The target is an Asp23/Gls24 family envelope stress response protein from Actinomycetota: MEGQASISSEVLARYAADAAREIDGVRGLVASQLYRHRGVRVSSEDGAVSIELHLDVDWGARFPELGRDVQQRVLEYLERMTGSRPAAVNVVIDSVGPSQ

The starting binder is a nanobody of 125 residues: AVQLQASGGGFVQPGGSLRLSCAASGFTSSIKIMGWFRQAPGKEREFVSAIIVRMPLTYYADSVKGRFTISRDNSKNTVYLQMNSLRAEDTATYYCAAGRDEDKQLQRPSDADYWGQGTQVTVSS

Predicted starting complex, target first:
């Protein structure tokens, strides 16, 4: 069912990455051949958008708190920028920075 | 009490795939985090992967990143470990674990409140 412009996966990935980078403890996102869109995988199923973020985080980061903060910021930012919430924001901790 | 039942182990060639399952029963509302550890002969039990149930948030040991994927079926209180591109060094007994406190992150055996029986994974040419 089409009848409205949709926001591209690249734009959604950029917004999600920008939001995630604002959270204390996030060093960056981990891009790869598979996640070349800024370390973010965007998928859509029946019009429901899911965001999967692949993070590099500080050594000593508290994963549950960091994950909740990232998830909340991404949801809020995407809603503000696009007018709708993604159906899911999944956080993957791909790497942890060096100690001290 | 919580019971964890792990299954899905087997024999596979290098490069192959297996999918492990861990079904939780009993007082499952107390479980905040689930995951997998493994133990090869002569080695200590080591962390493989964990999932914080309600977020979700997932993370992996360095040795399995990009090859293994943890997921959960909320309707069945079941966690899965999809293991792709298996290597000889992945051979081990795999144990499902669960914790009541996600802040412990379930990265060490001492972080687990509950353990399942092991399931054997053997990767050989």
């Amino acid at each position: 069912m089409e009848g409205q412009a949709s926001i591209s996966s690249e734009v959604l990935a950029r917004y999600a990455a920008d939001a995630a980078r604002e959270i204390d403890g996030v060093r960056g996102l981990v891009a790869s051949q598979l996640y070349r869109h800024r370390g973010v995988r965007v998928s859509s199923e029946d019009g429901a958008v899911s965001i999967e973020l692949h993070l590099d985080v500080d050594w000593g980061a508290r994963f549950p708190e960091l994950g909740r903060d990232v998830q909340q910021r991404v949801l809020e930012y995407l809603e503000r920028m696009t007018g709708s919430r993604p159906a899911a924001v999944n956080v993957v901790i791909d790497s942890v920075g060096p100690s001290q | 009490a919580v019971q964890l039942q792990a299954s899905g182990g087997g024999f596979v060639q290098p490069g192959g795939s297996l999918r492990l399952s861990c079904a939780a029963s009993g007082f499952t509302s107390s479980i905040k985090i689930m995951g997998w550890f493994r133990q090869a002969p002569g080695k200590e039990r080591e962390f493989v992967s964990a999932i914080i149930v309600r977020m979700p948030l997932t993370y992996y040991a360095d040795s399995v990143k990009g090859r293994f994927t943890i997921s959960r079926d909320n309707s069945k209180n079941t966690v899965y470990l999809q293991m792709n591109s298996l290597r000889a060094e992945d051979t081990a007994t795999y144990y499902c674990a669960a914790g009541r406190d996600e802040d412990k992150q379930l990265q060490r055996p001492s972080d687990a409140d509950y353990w399942g029986q092991g399931t054997q994974v053997t990767v050989s040419s």

Residues are numbered sequentially along each chain, not by an antibody scheme. The site combines a target helix, bearing F63, P64, G67, R68 and Q71, with a neighbouring strand that includes N90 to I93. The binder's CDR2 loop pairs with the strand and leans on the helix, while CDR3 meets the helix near its start. All structures and effects described here are predicted, and none rests on a measurement.

## Round 1: D103Q

Binder D103, in CDR3, only grazes target R62, P64 and R68. Does D103Q impair binding to the target?

No, predicted binding improves greatly over the start, and the variant becomes the current lead. Q103 forms a hydrogen bond with R62 and rests against P64. The longer, neutral side chain probably reaches a surface that aspartate falls short of.

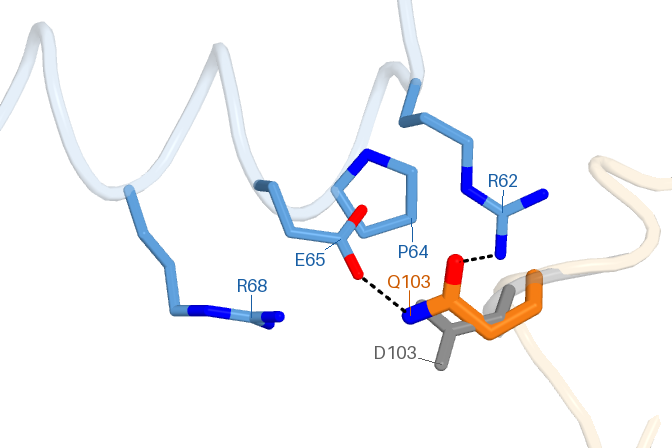
D103Q is shown with the old side chain in gray, the new one in orange, and target R62, P64, E65 and R68 in blue. These views use one predicted model apiece and draw its polar contacts as dashes; the discussion ignores those that don't recur across predictions.

## Round 2: T58I

Binder T58, in CDR2, pairs backbone to backbone with target V91 and I93. After T58I, does the binder hold the target more or less avidly?

Far less avidly than the current lead, by prediction, and no reliable bound arrangement emerges. Backbone bonds alone do not explain this, since isoleucine can make them too. Threonine's hydroxyl or smaller size may help the strands lie together.

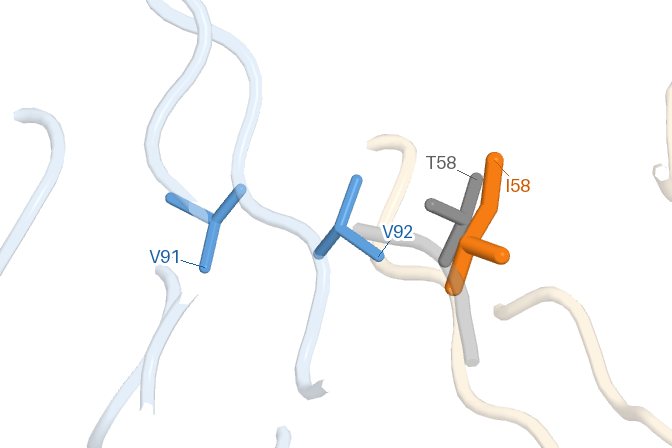
T58I is shown beside target V91 and V92.

## Round 3: I52V

Binder I52, in CDR2, sits against target P64. Would the I52V variant bind more weakly than the current lead, or more strongly?

Much more weakly, the prediction says, and its placement on the target becomes uncertain. Valine is just one carbon smaller, which suggests that the proline ring needs the full reach of isoleucine.

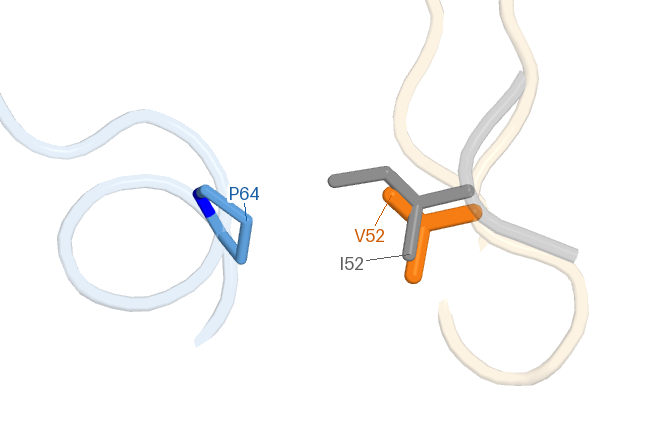
I52V is shown beside target P64.

## Round 4: Y59F

Binder Y59, in CDR2, lies against F63 of the target helix and I93 of the strand. After Y59F, does the binder attach better than before?

No, it is predicted to attach much less well. F59 keeps both contacts, but binder M55 loses its backbone hydrogen bond to target Q71, binder Q103 leaves P64, and binder Q105 loses its bond to the F63 backbone. The hydroxyl may therefore help seat both loops, though it has no evident partner on the target.

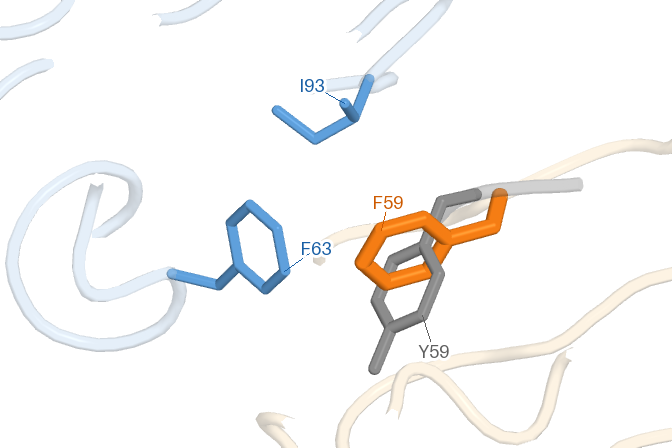
Y59F is shown with target F63 and I93.

## Round 5: M55N

Binder M55, in CDR2, covers target P64, G67 and R68 and makes a backbone hydrogen bond to Q71. Does M55N impair binding?

Yes, computed binding is severely impaired, with no dependable model of the complex. A short, polar amide is probably a poor replacement for a flexible, nonpolar chain lying along the helix.

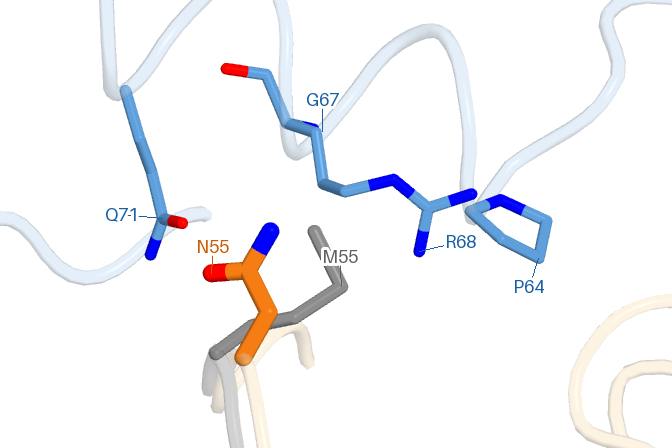
M55N is laid onto the earlier design's pose, near target P64, G67, R68 and Q71.

## Round 6: Q105L

Binder Q105, in CDR3, touches target F63 and P64 and hydrogen-bonds to the F63 backbone. Is binding more or less avid after Q105L?

Much less avid, according to the prediction, which cannot place the binder with confidence. Leucine offers similar bulk but no side-chain hydrogen bond. Backbone groups at the start of a helix often need a polar partner, and glutamine likely supplies one.

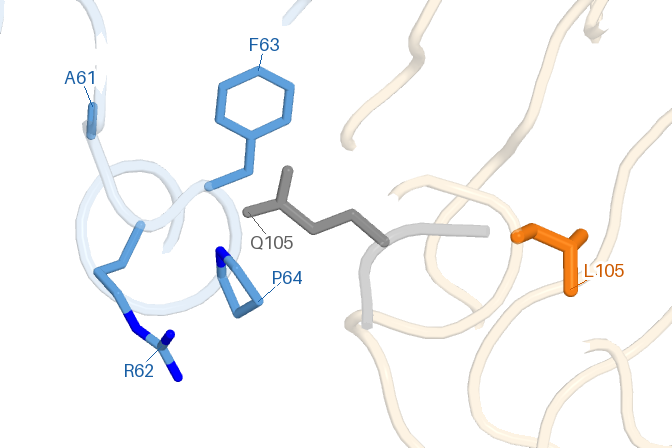
Q105L is overlaid on the earlier pose, with target A61, R62, F63 and P64.

## Round 7: Q103V

In the current lead, binder Q103 bonds to target R62 and contacts P64. Would Q103V make binding weaker or stronger?

Far weaker binding is expected, and the bound position is left unresolved. Valine is short and nonpolar. Since the short, charged aspartate also fares worse, glutamine's advantage seems to be length combined with a neutral polar tip.

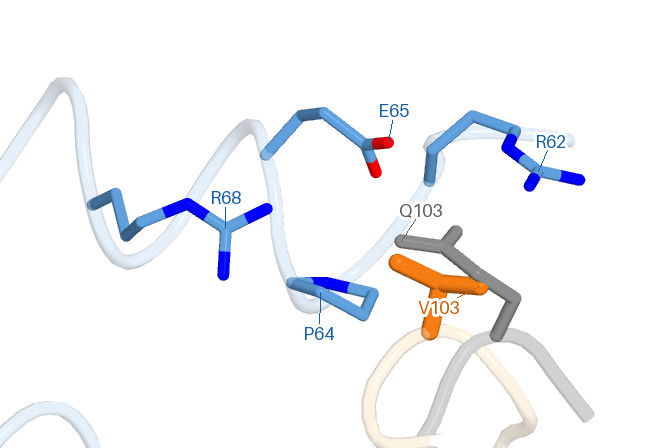
Q103V is superimposed on the earlier pose, among target R62, P64, E65 and R68.

## Round 8: L57I

Binder L57, in CDR2, nestles against target F63, V91 and I93. Does the binder attach better after L57I?

Yes, it is predicted to attach far better, and this variant, carrying D103Q and L57I, becomes the current lead. I57 keeps V91 but trades F63 and I93 for G67, R68 and Q71 on the helix. Binder M55 shifts its packing from target P64, G67 and R68 to L75 and V89, and gains a backbone hydrogen bond to R68.

The two isomers differ only in where they branch. Branching nearer the backbone appears to reseat CDR2 between helix and strand, letting the methionine reach a further hydrophobic patch.

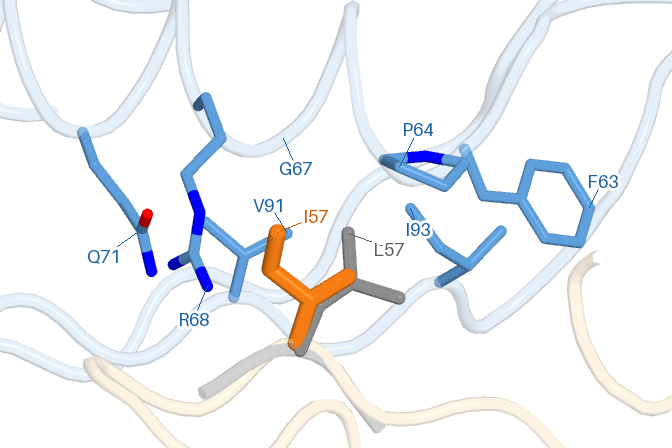
L57I is shown with target F63, P64, G67, R68, Q71, V91 and I93.

## Round 9: E102K

Binder E102, in CDR3, forms a salt bridge with target R68. Does E102K harm binding?

Yes, predicted binding falls far below that of the current lead, and no convincing complex results. Reversing the charge removes the salt bridge and would put lysine near arginine, where repulsion is likely.

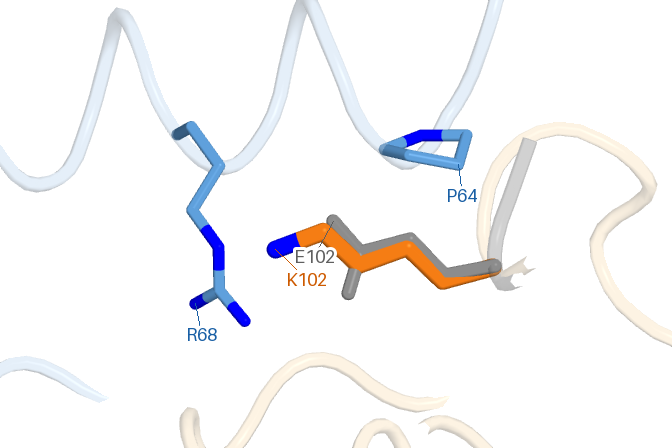
E102K is laid onto the earlier pose, beside target P64 and R68.

## Round 10: E102Y

E102Y replaces the same binder glutamate, the partner of target R68, with an uncharged aromatic residue. Does the binder now hold on more or less avidly?

Far less avidly, as modelled, again without a trustworthy placement. As both neutral and positive replacements do poorly, losing the negative charge is probably costly even without repulsion.

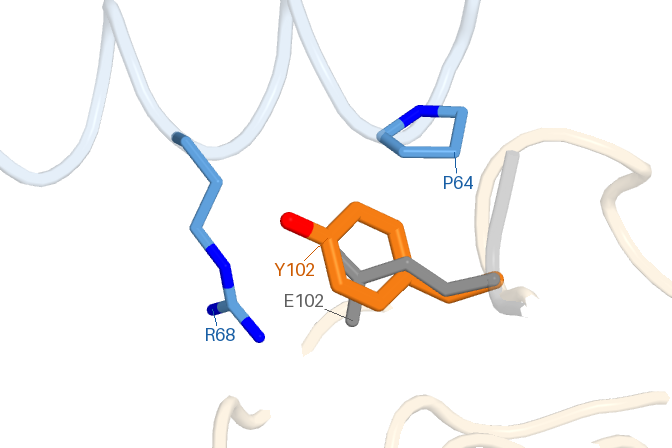
E102Y is overlaid on the earlier pose, beside target P64 and R68.

## Round 11: P56N

Binder P56, in CDR2, rests on target N90 and makes backbone hydrogen bonds to Q71 and V91. Would the P56N variant bind more weakly than the current lead, or more strongly?

More weakly, by prediction. N56 keeps the N90 contact and adds a hydrogen bond to it, while binder Y60 meets target V92 and binder Q103 bonds to target E65. However, binder M55 slips back toward P64, losing its packing with Q71 and L75 and its backbone bond to R68. Proline's rigid ring may hold a loop shape worth more than the added bonds.

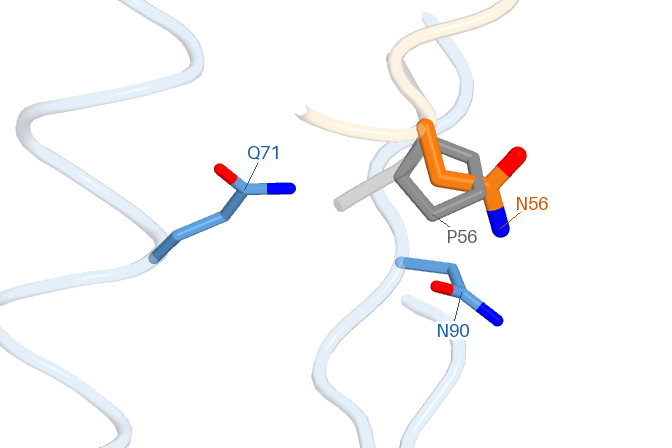
P56N is shown with target Q71 and N90.

## Round 12: I57T

Binder I57 fits against target G67, R68, Q71 and V91. After I57T, does the binder attach better than before?

No, computed attachment is much poorer, and the binding geometry is uncertain. Threonine branches at the same point but is smaller, and its hydroxyl is probably unwelcome where nonpolar atoms pack together.

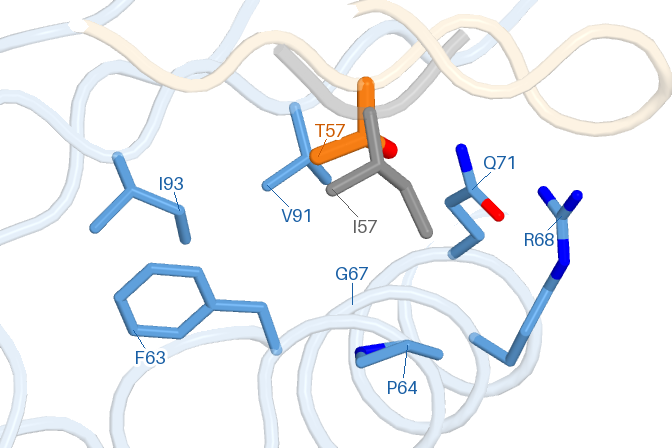
I57T is superimposed on the earlier pose, with target residues including G67, R68, Q71 and V91.

## Round 13: I57V

I57V trims one carbon from the binder isoleucine that spans target G67, R68, Q71 and V91. Does this substitution impair binding?

Yes, the predicted loss is large. V57 touches G67, V91 and I93 but no longer R68 or Q71, and binder M55 loses target V89 and its backbone bond to R68. Branching and hydrophobicity seem insufficient without isoleucine's length.

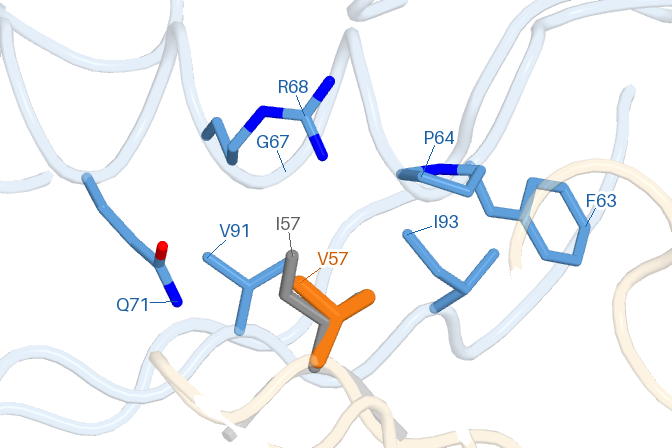
I57V is shown with target F63, P64, G67, R68, Q71, V91 and I93.

## Round 14: M55T

In the current lead, binder M55 lies against target Q71, L75 and V89, with backbone hydrogen bonds to R68 and Q71. Does M55T leave binding more or less avid?

Much less avid, the prediction suggests, with no well-defined bound position. Like asparagine earlier, threonine is shorter and more polar than methionine, and it probably cannot cover the same surface.

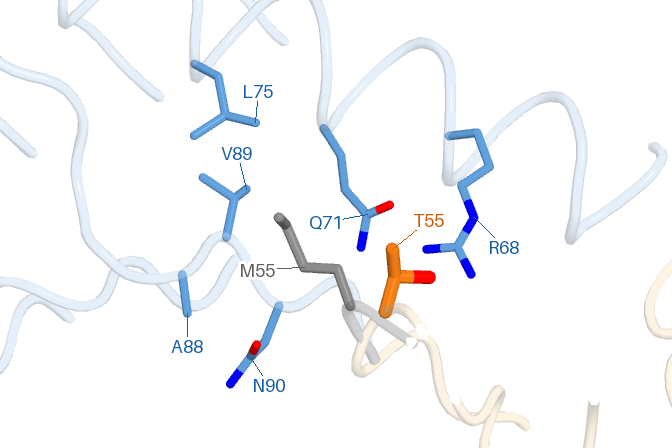
M55T is laid onto the earlier pose, with target R68, Q71, L75, A88, V89 and N90.

## Round 15: R54Y

Binder R54, in CDR2, makes only glancing contact with target R68. Would R54Y weaken binding or strengthen it?

It is expected to weaken binding greatly. Y54 gains a hydrogen bond to R68, and binder I57 picks up target P64 and I93. Yet binder M55 leaves L75 and V89, and now leans on R68 without its backbone bond there. The cost may come from drawing methionine off that hydrophobic patch.

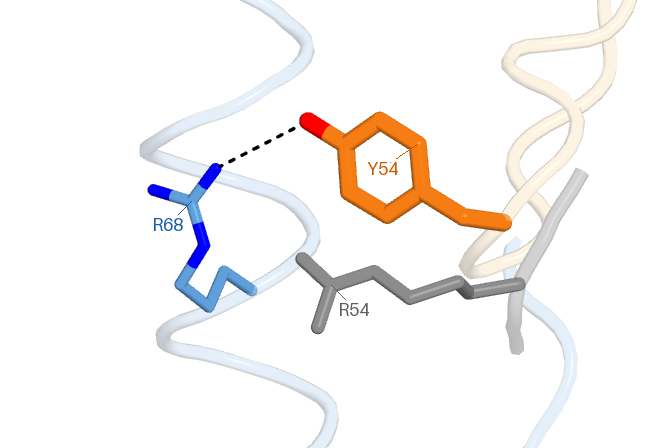
R54Y is shown beside target R68.

## Round 16: I57F

I57F puts an aromatic ring where binder I57 meets target G67, R68, Q71 and V91. Does the binder attach any better?

No, modelled attachment is far worse, and no credible docked arrangement is found. The ring is probably too bulky for the space between helix and strand.

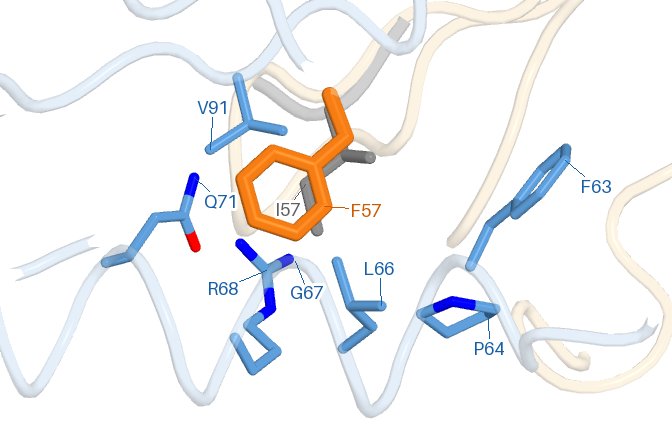
I57F is overlaid on the earlier pose, with target residues including L66, G67, R68, Q71 and V91.

## Round 17: Y59I

Binder Y59 still bridges target F63 and I93 in the current lead. Does Y59I impair binding?

Yes, predicted binding drops sharply, and the binder's position is in doubt. Isoleucine lacks both ring and hydroxyl. Taken with Y59F, this suggests that hydrophobicity alone cannot replace the whole tyrosine.

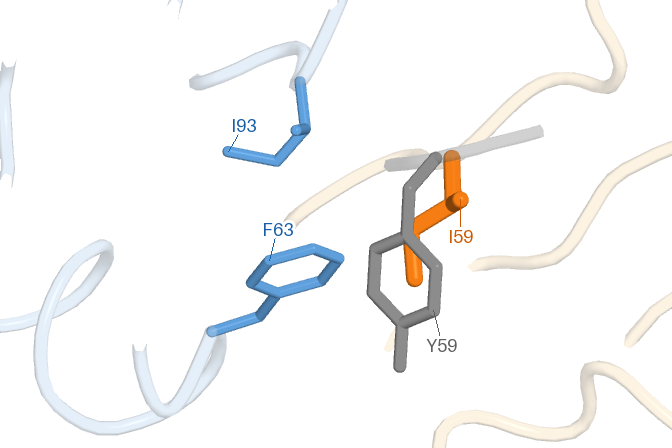
Y59I is shown with target F63 and I93.

## Round 18: P56Y

Binder P56 contacts target N90, with backbone bonds to Q71 and V91. After P56Y, is binding more or less avid?

Far less avid, by prediction. Y56 preserves those interactions, and binder Y60 gains target V92. Binder M55, however, settles against R68, losing L75 and its backbone bonds to R68 and Q71. As with P56N, removing proline seems to unsettle its neighbour.

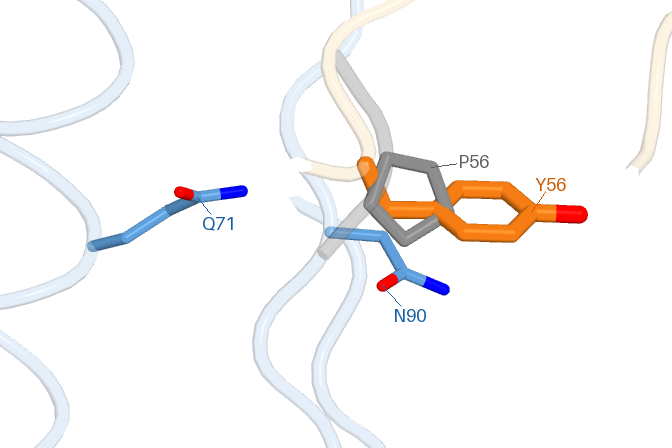
P56Y is shown with target Q71 and N90.

## What does this target want from a binder?

The best design of the series carries D103Q and L57I and is predicted to bind far better than the start, with a confidently modelled interface: AVQLQASGGGFVQPGGSLRLSCAASGFTSSIKIMGWFRQAPGKEREFVSAIIVRMPITYYADSVKGRFTISRDNSKNTVYLQMNSLRAEDTATYYCAAGRDEQKQLQRPSDADYWGQGTQVTVSS

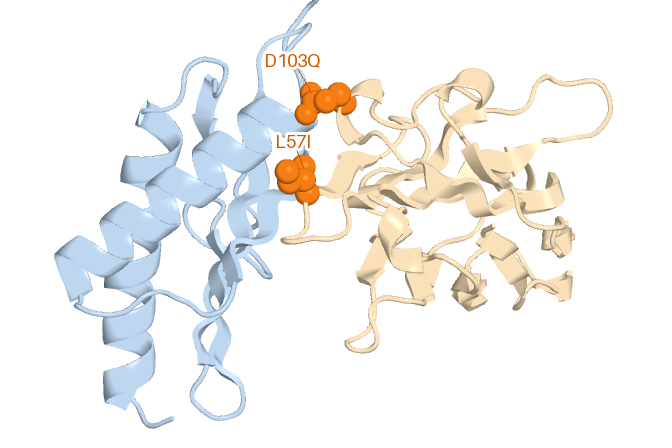
The final complex is shown with the target in pale blue, the binder in pale orange, and the side chains that differ from the start as orange spheres.

The predictions favor a CDR2 that pairs its backbone with the target strand at V91 and I93, using a rigid P56 and a small, polar T58. At binder position 57 they favor isoleucine, fitted between strand and helix, over leucine or anything smaller, more polar or aromatic that was tried. Around it, the binder's long, nonpolar M55 reaches target L75 and V89, its I52 covers target P64, and its Y59, hydroxyl included, spans target F63 and I93.

In CDR3 the predictions favor polar side chains: an acidic E102 facing target R68, a long, neutral Q103 against target P64, and Q105 bonding to the backbone of target F63.

They disfavor shortening the nonpolar side chains, making either of these glutamines hydrophobic, and removing the salt bridge. They also caution against replacing binder R54 or P56, where even a new hydrogen bond comes with a displaced M55 and weaker predicted binding.